The target is uS11, a protein of the small ribosomal subunit, from Methylorubrum populi.

Target sequence: MAKEPTRVRRRERKNIVSGVAHVNASFNNTMITITDAQGNTISWSSAGAMGFKGSRKSTPYAAQVAAEDAGRKAAEHGMRTLEVEVSGPGSGRESALRALQAAGFTVTSIRDVTSIPHNGCRPRKRRRV

The binder is a helical minibinder of 83 residues.

Starting sequence: GFRRRFRRAVRRARTEREAKRVVRRFYRRILRQLRSGRISADEAVDRFVAMMEVMTELGKTPRMGRIVSRLMAFFMRLLAESQ

Structure prediction before any mutation:
Amino acid sequence: MAKEPTRVRRRERKNIVSGVAHVNASFNNTMITITDAQGNTISWSSAGAMGFKGSRKSTPYAAQVAAEDAGRKAAEHGMRTLEVEVSGPGSGRESALRALQAAGFTVTSIRDVTSIPHNGCRPRKRRRV
Amino acid sequence: GFRRRFRRAVRRARTEREAKRVVRRFYRRILRQLRSGRISADEAVDRFVAMMEVMTELGKTPRMGRIVSRLMAFFMRLLAESQ
């Protein structure tokens, strides 16, 4: 009975099976952008966009929530496989990665792309996928 | 306010390069204000989020769609640079 809004719920989906998750884990916020292989943004989210405030924006939990949101939106476009590029020293890096995996994405690689002008020690962030 | 100024500036850009210049200008101004204490960290994050929201809105139009997708990726690189 309730055919309530007959709006077409389906927007044009791009059916993009694989892409890149760009995770920026700064000490002020965690922001996640998911793109296709050509760099076009498919979805994004952040701790600030999810309503976290103050220092809570940089917590592992806020990063988890943001990653779940961005991942869910990307999955609506058919995405299943991600390469992950992480940057920044923030504590949300691992939580964002785990949330993407828990959301059902196959993570095929993880790269730390933080720009560090001076790099006497090469920190190892994530090792094996 | 801030959202309206940013939206207008991006809409005036005719090329991807011009639009990236706008994004970098707004980003650097926010950082200067944060580092000088003129705005709080929460205000700075709110403005960064507003930039993403405005770019998302602009990307829904055919004319801006390709440019905006690349602007978001560029903005993520600027954020990484601030580490």

The site on the target spans strands carrying His22, Asn24, Met31, Thr33 and Trp44. Around them lie loops, including Gln38 to Thr41 and Val113 to Ser115, and helical residues such as Lys57. Nothing here is measured in a laboratory: every structure and every effect on binding is a computed prediction. All substitutions are in the binder, and each mutant is built on and compared with the current lead, the best design so far.

Q: The starting design cannot be placed reliably on the target, so its Phe48, in helix 3, has no assignable partners. What does F48E do?

A: Predicted affinity increases greatly, and this mutant becomes the current lead. Glu48 only grazes target Asn29 and Met31, which hardly explains the gain. A negative charge may suit a target so rich in arginine and lysine.

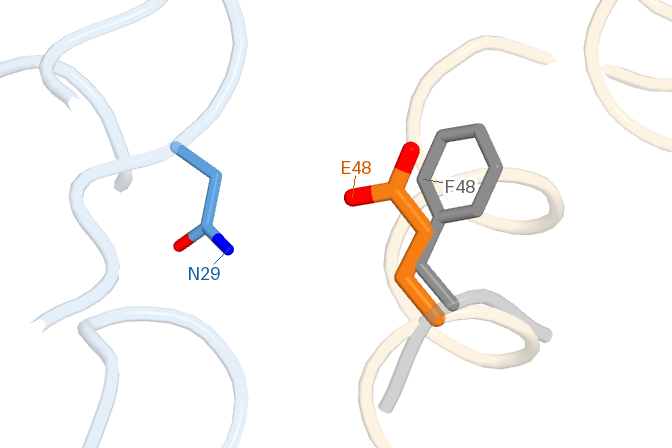
F48E near target Asn29, with the old side chain in gray, the new one in orange and the target in blue. In every panel, a dashed line is a polar contact in that particular model; the text goes by what most predictions agree on, which may be fewer bonds.

Q: Binder Leu79, in helix 4, brushes target Asn24 and Met31. How does L79K fare?

A: Computed binding is about the same, so the leucine stays. The binder adopts a different pose, in which Lys79 hydrogen-bonds to target Asn24. A new hydrogen bond need not bring a net gain, since both partners must give up water to form it.

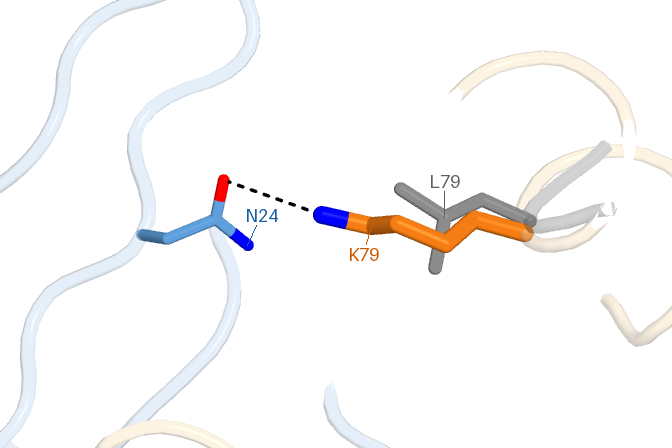
L79K and target Asn24, with the old binder laid onto the new pose.

Q: Arg28, in binder helix 2, has no consistent contact with the target. What follows from R28A?

A: The modelled interaction is essentially unchanged, and the substitution is not kept. Alanine finds no steady partner either, which suggests that this position lies outside the interface.

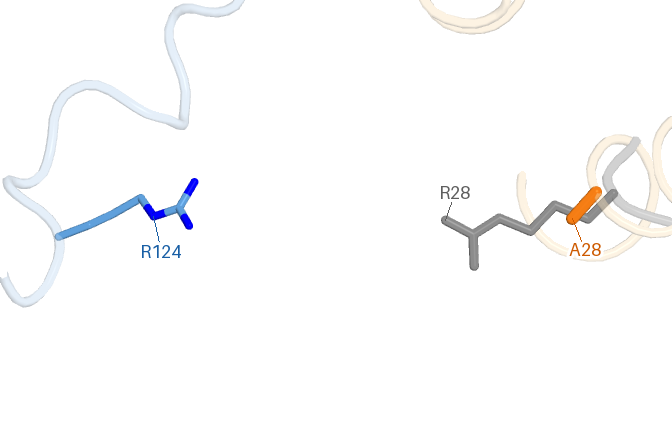
R28A, shown with target Arg124.

Q: Ala41, in binder helix 3, lightly touches target Asn28. What happens with A41E?

A: Predicted affinity holds level, and the current lead stands. Glu41 makes the same faint contact. A backbone hydrogen bond between binder Ser69 and target Thr41 disappears, at no evident net cost.

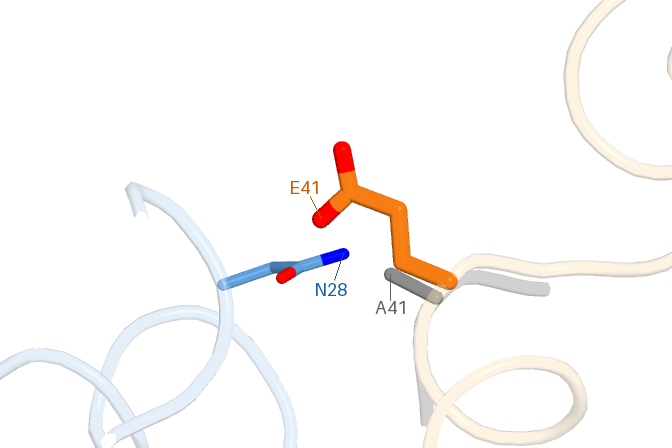
A41E beside target Asn28.

Q: Binder Asp42, in helix 3, forms a salt bridge with target Lys57 and hydrogen-bonds to the backbone of Gly54. Binder Glu48 grazes target Asn29 and Met31, Ala80 in helix 4 skims target Asn24, Ser87 and Ser115, and the terminal Gln83 rests on target Gly88. What do D42A, E48H, A80I and Q83L do together?

A: This is a far poorer predicted binder, and it is dropped. It has no dependable pose. Removing two negative charges and the salt bridge is a plausible cause, but no single substitution can be blamed.

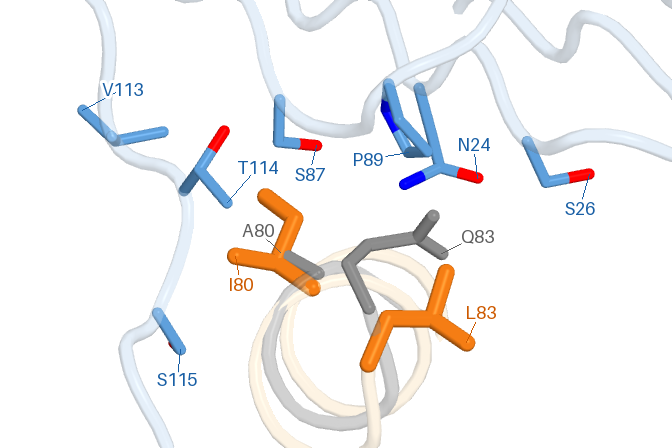
Q83L and A80I laid onto the earlier design's pose, near target Asn24, Ser87, Pro89 and Ser115.

Q: Consider binder Leu79 again, at the fringe of target Asn24 and Met31. What about L79F?

A: Computed binding goes down, so leucine remains. The ring lies against target Asn24, Ser26 and Met31, but binder Met76 leaves target His22, and binder Ser69 loses its backbone pairing with target Thr41. The rigid ring may make room for itself by shifting helix 4.

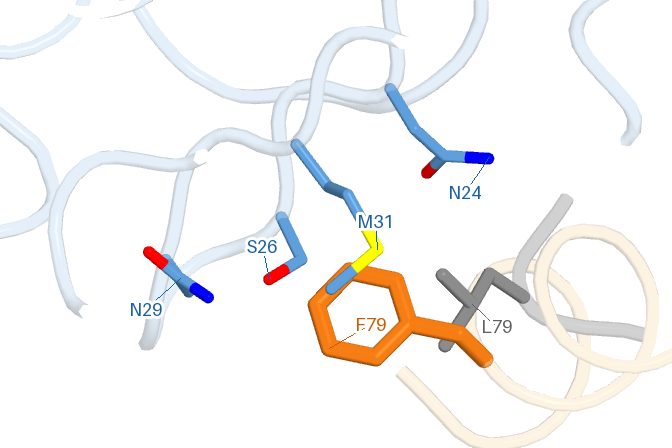
L79F among target Asn24, Ser26, Asn29 and Met31.

Q: Binder Glu48 lightly contacts target Asn29 and Met31. In helix 4, Arg70 does the same with target Asn40, Ala73 with target Gly39 and Thr41, and Leu79 with target Asn24 and Met31. What comes of E48R, R70M, A73G and L79G?

A: The modelled interaction gets much weaker, and none is kept. In an altered pose, Arg48 hydrogen-bonds to target Asn24 and Ser87, Gly73 keeps its light contacts, and Met70 and Gly79 have no steady partners. Charge reversal and helix-loosening glycines could both contribute.

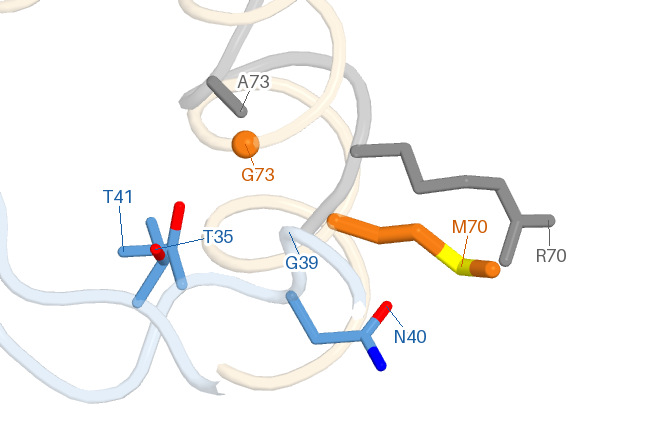
A73G and R70M near target Thr35, Gly39, Asn40 and Thr41.

Q: Glu53, in binder helix 3, lies against target Trp44. How does E53L compare?

A: Predicted affinity decreases, and glutamate stays. Leucine meets the same tryptophan, so the contacts do not explain the loss. The missing negative charge may matter against this basic target.

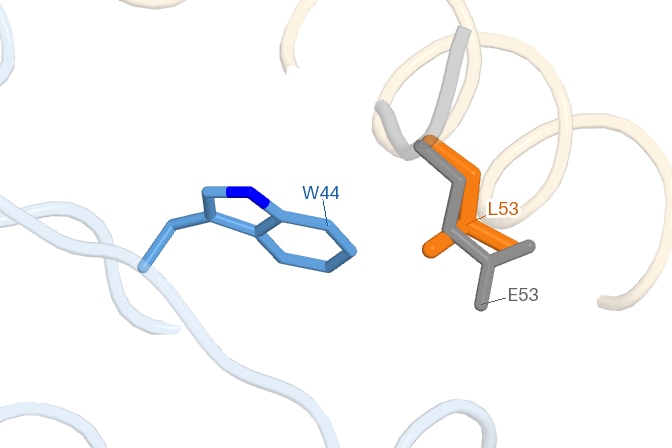
E53L beside target Trp44.

Q: Arg66, in binder helix 4, just reaches target Asn40. What is the effect of R66S?

A: Computed binding hardly moves, and the current lead is retained. Serine brushes Asn40 too, so the long charged side chain seems to add little in this design.

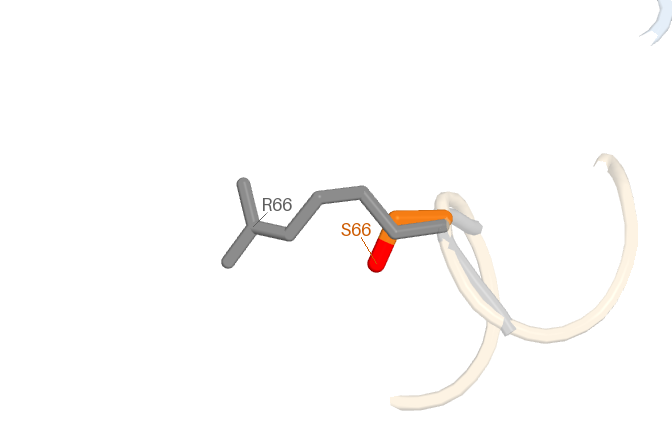
R66S, with no target residue near enough to draw.

Q: The binder's loop residue Arg38 and helix 3 residue Ala44 lack steady partners, while its Val45 sits against target Asn28, Asn29 and Lys57. Ser69, in helix 4, lies on target Asn40 and Thr41 and hydrogen-bonds to the latter. How do R38E, A44E, V45G and S69G fare?

A: The set is predicted to impair binding and is discarded. Glu44 gains a hydrogen bond to target Asn28, but Gly45 only skims target Lys57, and Gly69 only skims the target loop from Gly39 to Thr41. The glycines probably cost both packing and helix stability, though their effects are not isolated.

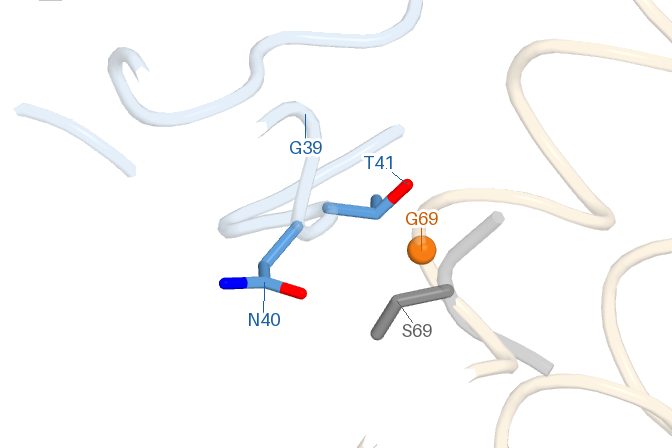
S69G near target Gly39, Asn40 and Thr41.

Q: Binder Arg28 has no steady partner, nor does Gly65 in helix 4. Along that helix, Arg70 grazes target Asn40, and Met72 presses on target Thr41 and Trp44. What do R28M, G65R, R70K and M72V bring?

A: The mutant is a better predicted binder and becomes the current lead. Val72 meets target Thr33, Arg65 brushes target Asn40, and Met28 and Lys70 make no lasting contact. Binder Arg66 gains hydrogen bonds to target Asn40 and the Gln38 backbone. Binder Thr56 trades its hydrogen bond to target Trp44 for packing, and binder Ser69 loses backbone bonds to target Thr41. Helix 4 may sit more favorably, but the credit belongs to the whole set.

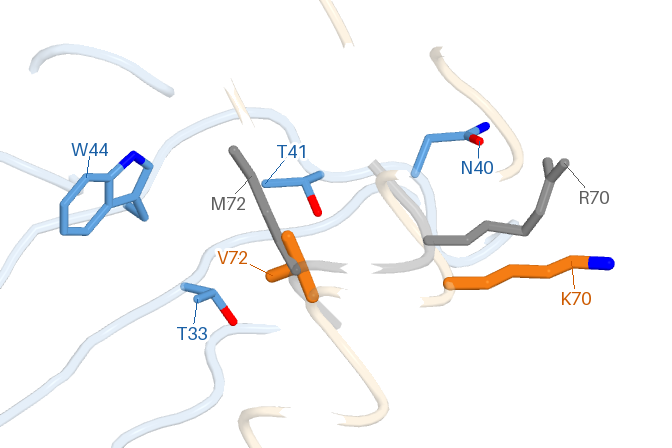
M72V and R70K with target Thr33, Asn40, Thr41 and Trp44.

Q: Met76, in binder helix 4, lies across target His22, Met31 and Thr33. What does M76Q do?

A: Computed binding goes down sharply, so methionine is retained. Gln76 still meets target His22 and Thr33 but not Met31. Binder Arg66 loses its hydrogen bonds, while binder Thr56 regains its bond to target Trp44. Burying a polar amide against this partly nonpolar patch is probably costly.

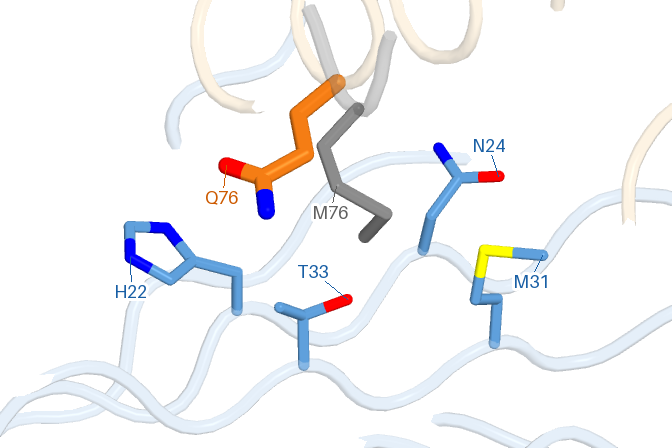
M76Q facing target His22, Asn24, Met31 and Thr33.

Q: Val72, within binder helix 4, rests on target Thr33. What should we expect from V72P?

A: The modelled interaction gets stronger, making this the current lead. Pro72 sits against target Thr41. Binder Ser69 recovers its backbone pairing with that threonine and hydrogen-bonds to target Asn40, and binder Thr56 switches from packing to hydrogen bonding with target Trp44. Binder Asp46 loses a salt bridge to target Lys53, and binder Arg66 its bond to target Gln38. Proline usually disrupts helices, but here it may favor a local shape that fits the target loop.

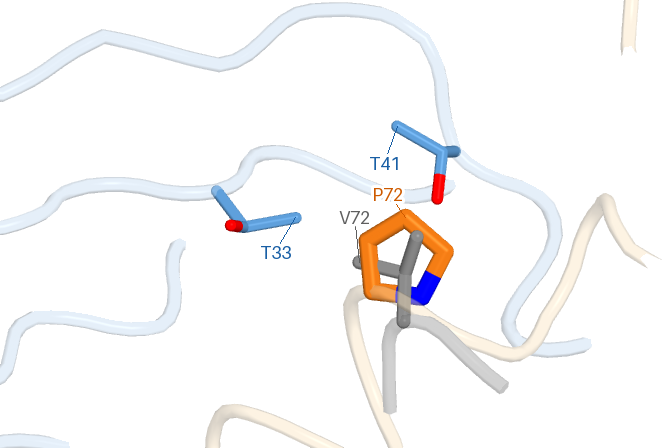
V72P with target Thr33 and Thr41.

Q: Val49, in binder helix 3, contacts target Gly48 and Ala49. Binder Lys70 now lies along target Gly39 and Asn40 and hydrogen-bonds to the Gln38 backbone. Binder Leu79 and Gln83 rest on target Asn24 and Gly88, respectively. What follows from V49M, K70E, L79R and Q83N?

A: Predicted affinity decreases steeply, and the current lead stands. The pose changes, with Met49 against target Asn24, Ser26 and Asn29 to Met31. Arg79 merely grazes target Ser115, while Glu70 and Asn83 lack steady partners. The new packing apparently cannot replace the old arrangement, though no one substitution is shown to be the cause.

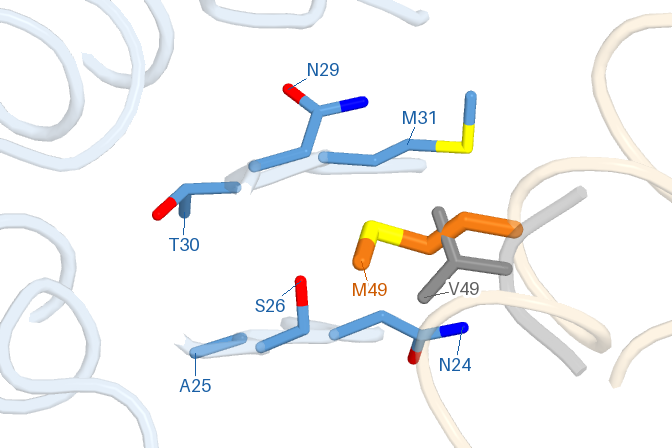
V49M near target Asn24, Ser26, Asn29 and Met31, with the old binder laid onto the new pose.

Q: Ala80, in binder helix 4, shares a backbone hydrogen bond with target Ser115. How does A80I do alone?

A: It is predicted to impair binding, so alanine stays. Ile80 leans on target Ser87 instead, and binder Gln83 comes away from target Gly88. The branched side chain may keep the end of the helix from approaching closely.

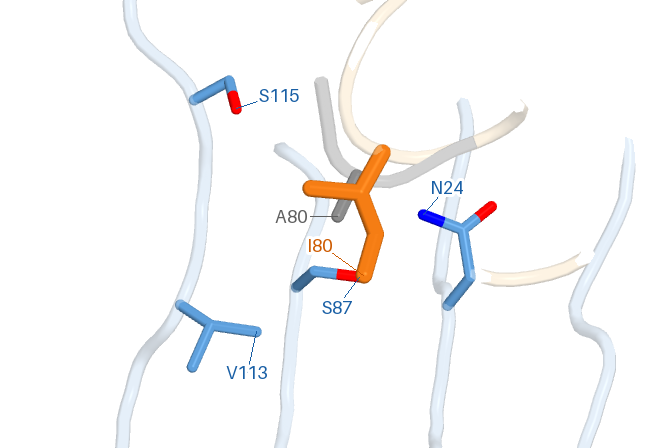
A80I among target Asn24, Ser87, Val113 and Ser115.

Q: Binder Val49 touches target Gly48 and Ala49, and binder Ser69 hydrogen-bonds to target Asn40 and Thr41. Farther along helix 4, Met76 covers target His22 to Asn24, Met31 and Thr33, and Glu81 rests on target Ser115. What happens with V49I, S69V, M76A and E81S?

A: Computed binding is roughly unchanged, and the set is not adopted. Ile49 keeps the same partners, Val69 preserves the backbone bonds to target Thr41, and Ser81 only brushes target Ser115. Ala76 touches target His22 and hydrogen-bonds through its backbone to target Asn24. Methionine's bulk thus seems dispensable here, although the other substitutions may compensate.

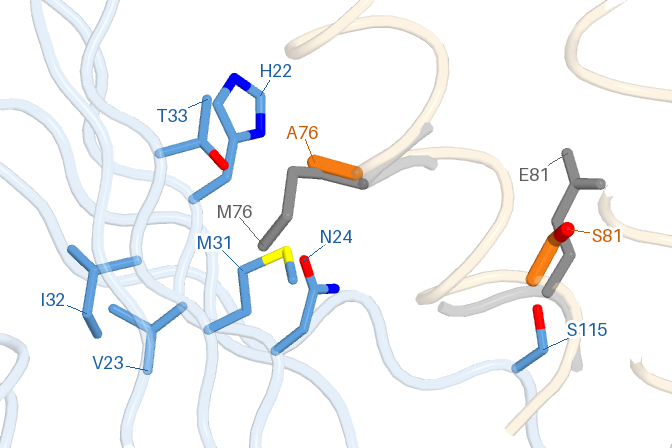
M76A and E81S with target His22, Asn24, Met31, Thr33 and Ser115.

Q: Phe75, in binder helix 4, makes glancing contact with target Met31. What does F75M change?

A: Predicted affinity stays about level, and phenylalanine is kept. Met75 has no steady target contact, so the ring's light touch probably contributes little.

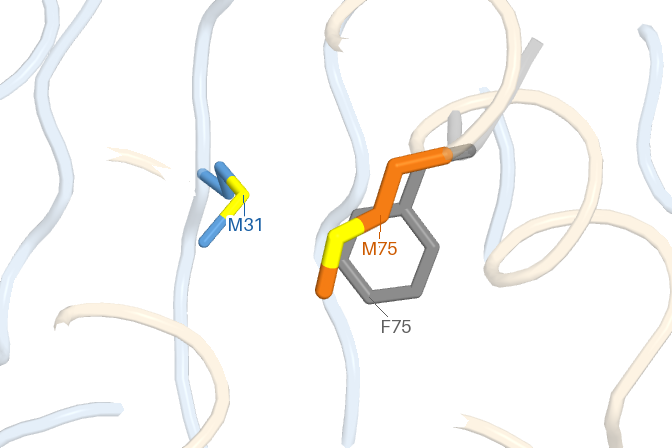
F75M near target Met31.

The best design overall is the V72P mutant, a far better predicted binder than the start. Relative to the starting sequence it carries R28M, F48E, G65R, R70K and M72P, and its interface is modelled with confidence.

Final sequence: GFRRRFRRAVRRARTEREAKRVVRRFYMRILRQLRSGRISADEAVDREVAMMEVMTELGKTPRMRRIVSKLPAFFMRLLAESQ

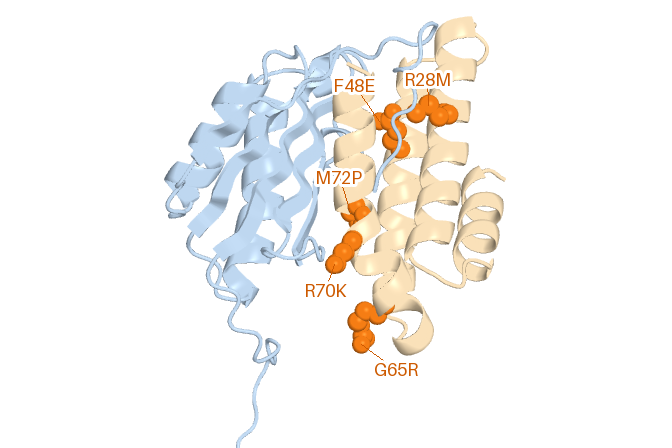
The final complex, with the target in pale blue, the binder in pale orange and side chains that differ from the start as orange spheres.

The predictions favor an interface carried by binder helices 3 and 4. In helix 3, they favor glutamate over phenylalanine at 48 and over leucine at 53. The best design also pairs Asp42 with target Lys57 and Thr56 with target Trp44. Its nonpolar Val45, Val49 and Met52 cover target Asn28 and Asn29, Gly48 and Ala49, and Met31 and Trp44, respectively, though none of these is tested alone.

In helix 4, the favored arrangement has the backbone of position 69, Lys70 and Pro72 along the target loop from Gln38 to Thr41. It has a nonpolar residue at 76 over the strands, leucine at 79 with lysine tolerated, and a small alanine at 80 beside target Ser115. The predictions argue against glutamine at 76, phenylalanine at 79 and isoleucine at 80. Less directly, they disfavor combinations that strip acidic residues from helix 3 or put glycines on the contacting faces of the helices.